The site on this bacterial HEPN domain-containing protein poses a mixed chemical problem. Its helices and loops place acidic side chains beside aromatic and aliphatic ones, so a partner must cover greasy surface without stranding charged groups away from water. The starting binder, an 88-residue miniprotein, approaches it with a set of β-strands and their loops.

Target sequence: MKNETTQWLAHATENLASATLLLKHKLFNSCLQNVQQCIEKSLKAAMIEHSLKLLKTHSIAELKQLLANKQIVTTLSDDECDFIDSIYLPSRYPLGNVLPHFVPDEEICINALSLAERTINEIKSQL

Starting binder sequence: MLVERKRVFIEIDGERYRARQFVFEDADGERSLNYVIYDRNGRTRYRAMLDPNPDDPDEVVLYLFDADSDDDEYEEKIIRRSDIEEEQ

None of these binders has been made or tested, and all structures and binding effects are predictions.

At the outset, binder F22 lies against target D82 and S86, and binder F24 against target I87, F102 and I108. Binder R5, R20, R43 and R47 pair with target D79, D82, E62 and D85, respectively. Every change is made in the binder, and each variant is compared with the reference, the best design up to that point.

## Variant 1: D51H and D71M

The calculation disfavors D51H with D71M. Loop residue D71 makes a backbone hydrogen bond to target Y93, while D51, on strand 4, has no steady contact. The variant cannot be placed reliably on the target. Methionine keeps the same backbone groups, so the old contacts offer no clear explanation.

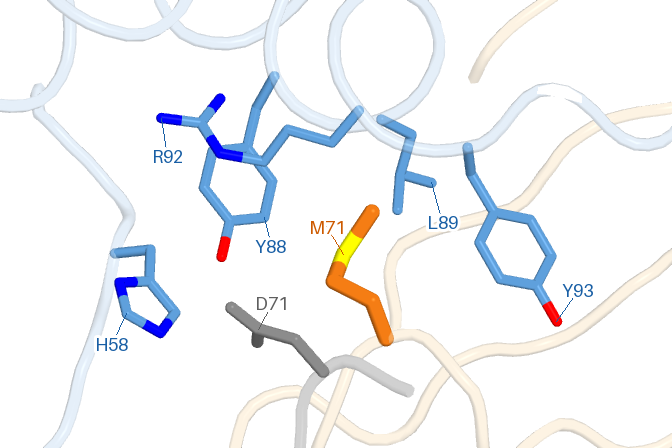
D71M near target Y88, L89, R92 and Y93, with the old side chain gray, the new one orange and target residues blue. Dashes in these pictures mark polar contacts in a single prediction; the text goes by what most predictions agree on, which may be fewer bonds.

## Variant 2: R31E and L50F

R31E with L50F leaves the calculated standing about the same. Neither position, on strands 3 and 4, touches the target steadily before or after, which probably explains why a reversed charge and a larger side chain matter so little. The reference stays.

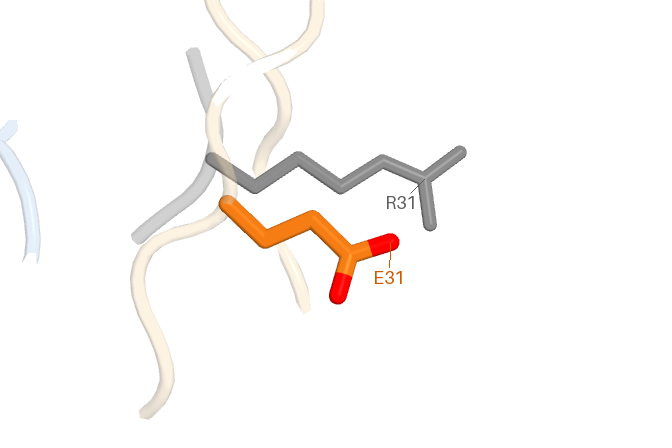
R31E, with no target residue close enough to draw.

## Variant 3: R47L and Y63L

R47L together with Y63L is disfavored. From strand 4, R47 forms a salt bridge and hydrogen bond with target D85 and rests against Y88 and L89; Y63, on strand 5, has no steady contact. Leucine cannot supply those polar interactions, but with the variant's position uncertain, either change could be responsible.

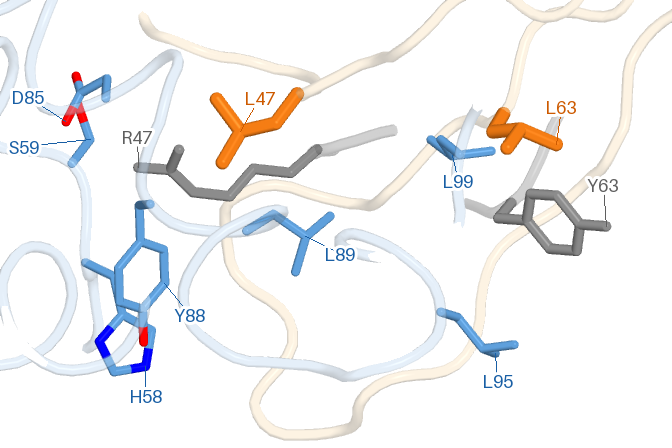
R47L and Y63L, with target D85, Y88, L89, L95 and L99.

## Variant 4: F22M and A48M

The calculation strongly disfavors F22M with A48M, finding no dependable binding arrangement. On strand 2, a flexible chain replaces the flat ring that covers target D82 and S86, and may fit less well. A48 has no steady target contact, though enlarging it could disturb the binder's own fold.

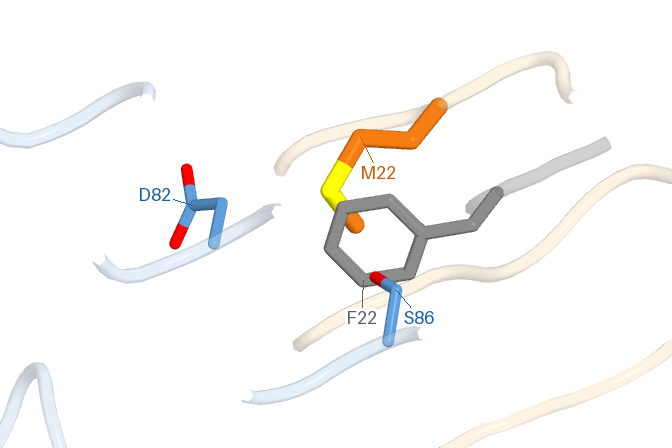
F22M beside target D82 and S86.

## Variant 5: P52M and A67V

P52M with A67V is neither favored nor disfavored. Both positions lack steady contacts beforehand. Now M52, on strand 4, reaches target V98 and L99, and loop residue V67 grazes T57, S59 and E62. Binder D71 gains a salt bridge to target R92, but binder T44 loses its hydrogen bond to target S59. Gains and losses may cancel, and the reference stands.

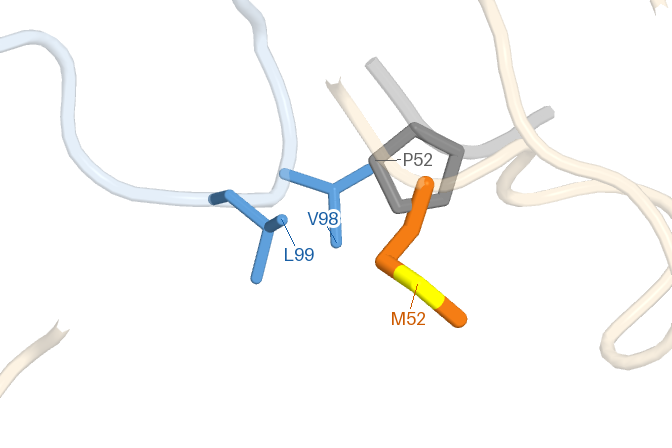
P52M beside target V98 and L99.

## Variant 6: F22W and Y63M

F22W and Y63M are strongly disfavored as a pair, and no reliable complex emerges. Tryptophan preserves aromatic character but may be too bulky for the space over target D82 and S86. Y63 has no steady target contact to lose, yet its replacement could also contribute.

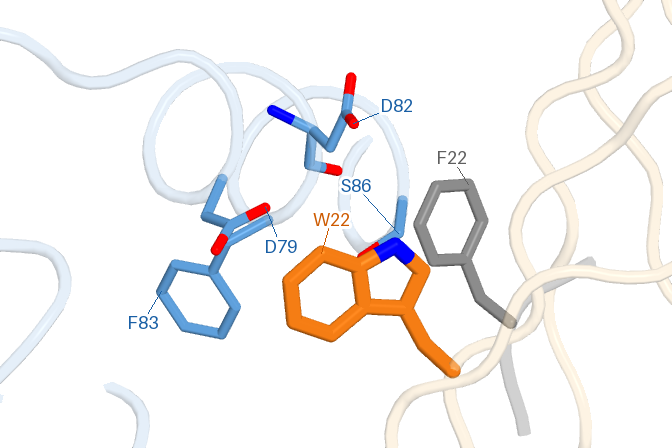
F22W with target D79, D82, F83 and S86.

## Variant 7: R47F and D72P

The calculation favors R47F with D72P, and this variant becomes the reference. F47 gives up the salt bridge to target D85 and instead lies against H58, S59, D85 and Y88. P72 settles against target Y93, which the aspartate only brushed. In the same loop, binder D68 gains contact with target K56, and binder S69 a backbone hydrogen bond to target H58, although R5 loses its pairing with target D79.

A broad ring may fill this space better than arginine or leucine, and proline may stiffen the loop. Their separate contributions are unknown.

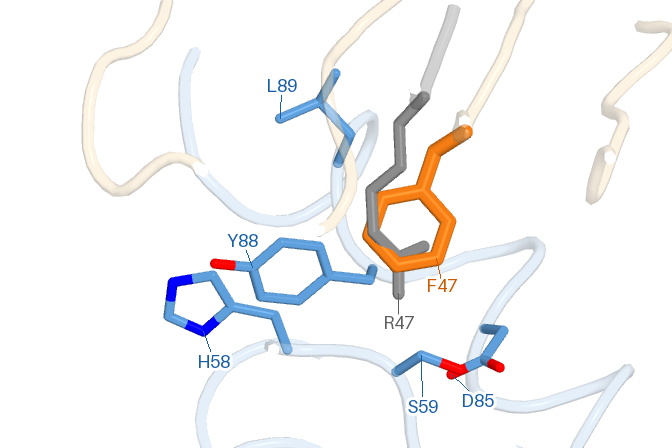
R47F among target H58, S59, D85, Y88 and L89.

## Variant 8: A67S and P72V

A67S with P72V makes little difference to the calculation and is not kept. Position 67 now shares a backbone hydrogen bond with target H58, which serine preserves. Valine meets target Y93 as proline does, suggesting that compact nonpolar contact can suffice without proline's rigidity.

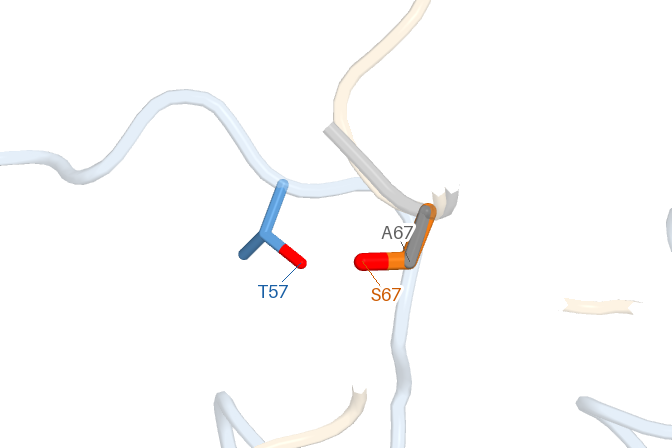
A67S near target T57.

## Variant 9: R20Q and R43F

The combination of R20Q and R43F is disfavored. On strand 2, R20 bridges to target D79 and D82, whereas glutamine only skims D82. In the loop, F43 touches target E62 and L66 but forfeits the salt bridge to E62. Binder R5 regains target D79, apparently too little to offset removing positive charge opposite these acids.

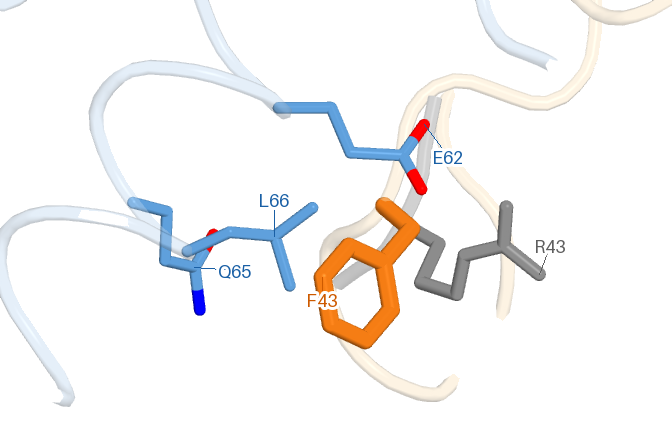
R43F with target E62, Q65 and L66.

## Variant 10: F22L and F24P

F22L with F24P is heavily disfavored by the calculation, which cannot settle on a placement. In the reference, both rings touch target F83, with F24 also spanning I87, F102 and I108. Smaller side chains would cover less of this hydrophobic patch, and proline, lacking a backbone NH, may disrupt strand 2.

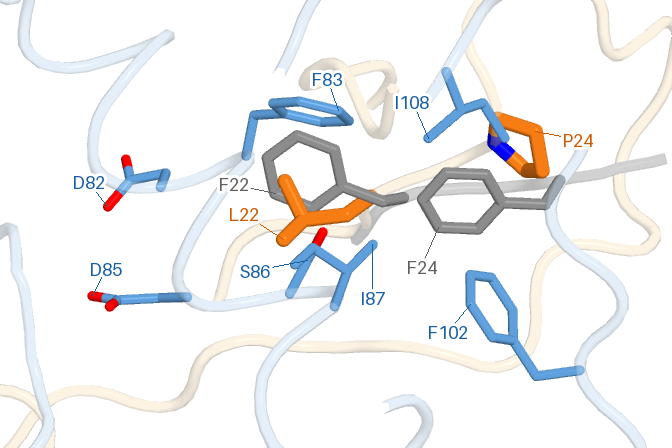
F24P and F22L laid onto the earlier design's pose, with target D82, F83, S86, I87, F102 and I108.

## Variant 11: Y74I

Y74I is favored and carried forward. The loop tyrosine rests against target L99, whereas isoleucine lightly touches L89 and Y93. Binder F65 also shifts, leaving target L99 and gaining Y88. This lone change earns the credit, perhaps because a smaller branched residue lets its neighbors settle, though its own faint contacts hardly explain the gain.

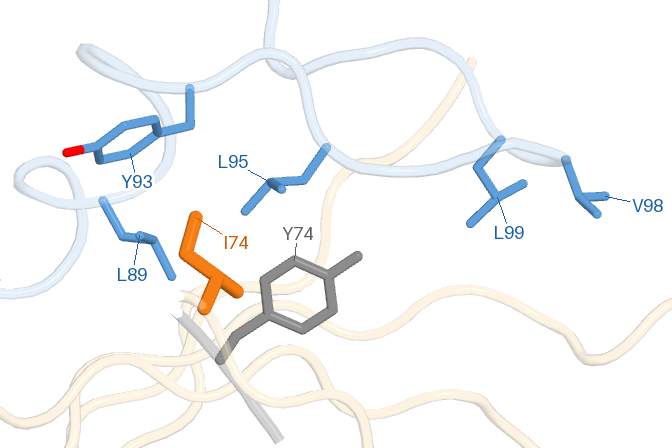
Y74I with target L89, Y93, L95, V98 and L99.

## Variant 12: F65Y

The calculation is indifferent to F65Y, so phenylalanine stays. On strand 5, tyrosine retains contact with target Y88 and L89 and adds Y93. The ring seems to do the work, since the hydroxyl finds no hydrogen bond to the target.

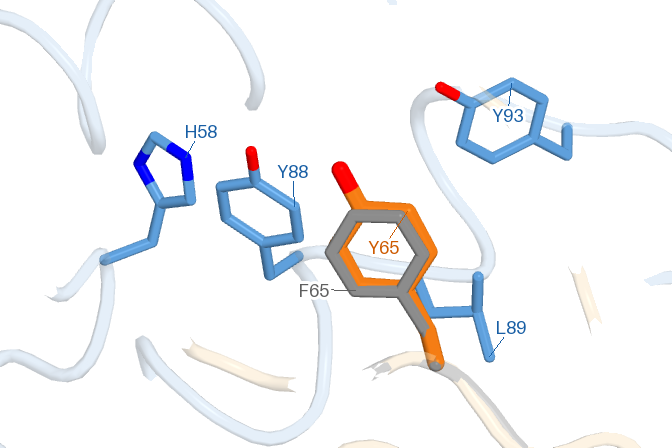
F65Y with target H58, Y88, L89 and Y93.

## Variant 13: F22L and A67K

F22L with A67K is strongly disfavored, and its bound position is uncertain. Leucine removes the ring from target D82, F83 and S86, while lysine adds bulk and charge where the binder's backbone bonds to target H58. The recurrence of F22L casts suspicion on it, without clearing the lysine.

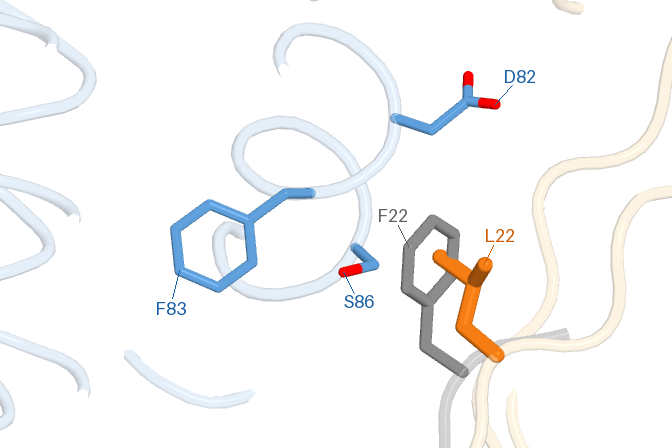
F22L with target D82, F83 and S86.

## Variant 14: F22Y and F24W

The calculation disfavors F22Y with F24W by a wide margin. Both rings keep their target neighbors, and Y22 adds a hydrogen bond to the backbone of target D82. Elsewhere, binder M1, S32 and N34 lose contacts with target D105, F102 and S86, respectively. Larger rings may wedge the surfaces apart, though these losses only partly explain so large a decline.

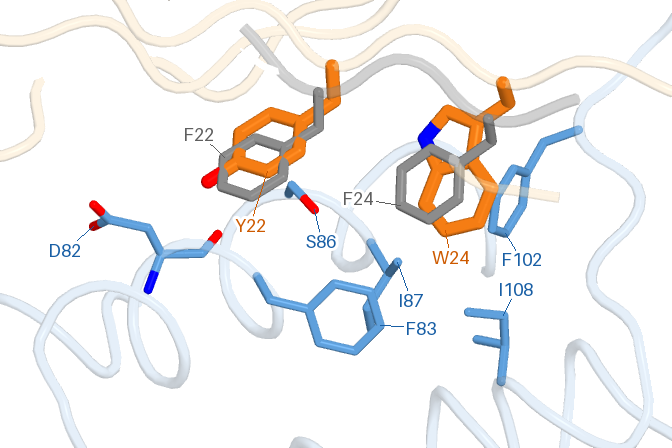
F24W and F22Y with target D82, F83, S86, I87, F102 and I108.

## Variant 15: E4A and Y38R

E4A with Y38R is favored, giving a new reference. On strand 3, arginine turns a hydrogen bond with target D82 into a salt bridge. Position 4, on strand 1, has no steady contact in either form. The new charge pair is the likelier cause, although removing a glutamate could also ease repulsion from this acidic surface.

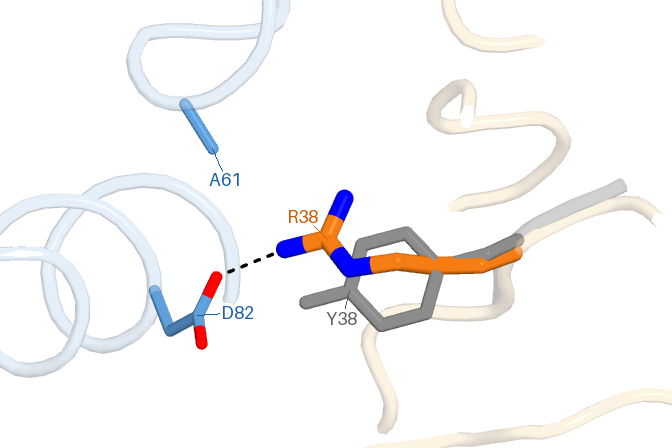
Y38R near target A61 and D82.

## Variant 16: T44V and D51E

T44V with D51E comes out roughly level and is set aside. Valine still touches target S59 but cannot hydrogen-bond to it. D51, which by now bonds to the backbone of target N97, V98 and L99, loses all steady contact as the longer glutamate. New contacts from binder V36 to target D82 and binder F65 to target Y93 may compensate.

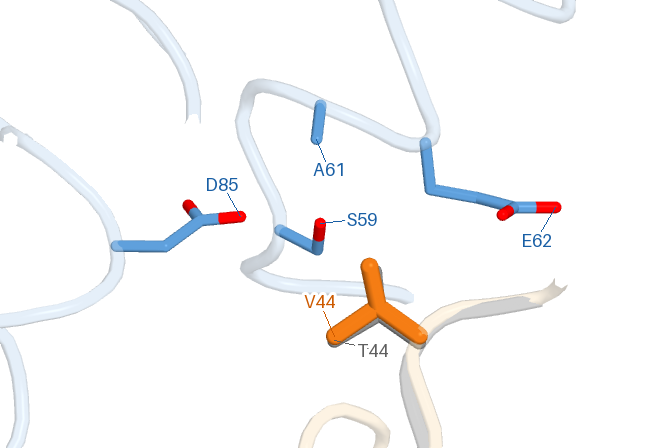
T44V with target S59, A61, E62 and D85.

## Variant 17: E73I

E73I has no appreciable effect on the calculation and is not retained. Neither side chain at this loop position holds a target contact, so the added hydrophobic surface presumably has nothing to cover.

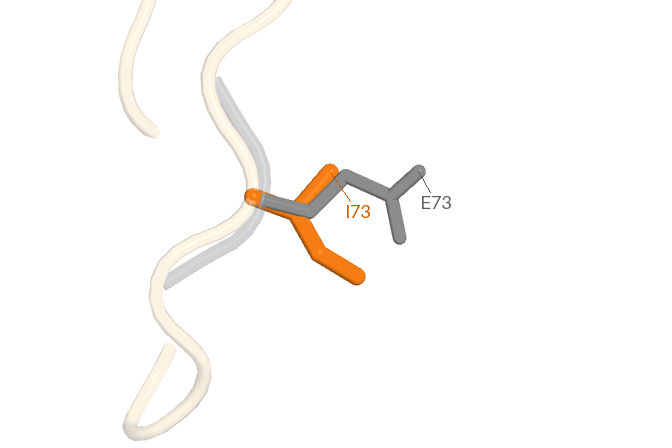
E73I, with no target residue near enough to show.

## The resulting binder

The best design is variant 15, carrying E4A, Y38R, R47F, D72P and Y74I. The calculation favors it far above the start and models its interface with confidence.

Final binder sequence: MLVARKRVFIEIDGERYRARQFVFEDADGERSLNYVIRDRNGRTRYFAMLDPNPDDPDEVVLYLFDADSDDPEIEEKIIRRSDIEEEQ

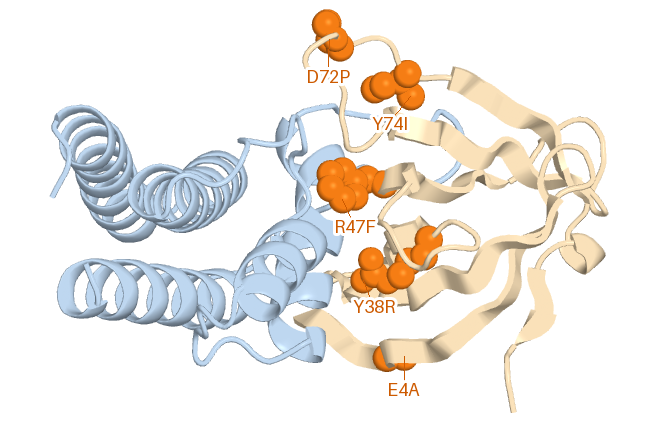
The whole final complex, with the target pale blue, the binder pale orange and side chains that differ from the start as orange spheres.

## What this target wants

The predictions favor phenylalanines at binder positions 22 and 24, covering target F83, S86, I87, F102 and I108. Every variant replacing F22 fares far worse, whether the substitute is aliphatic or a larger ring, although each also carries a second change.

Around target Y88, L89 and Y93, the preference is for nonpolar contact: phenylalanine at binder position 47, phenylalanine or tyrosine at 65, proline or valine at 72, and isoleucine at 74. Arginines at binder positions 20, 38 and 43 suit target D79, D82 and E62, while the binder's backbone at 67 and 69 holds target H58.

The predictions argue against resizing the strand 2 rings, putting proline in that strand, or removing R20 and R43 together. They offer little reward for altering positions 31, 50 and 73, which make no steady target contact, or for adding a contact at the expense of others.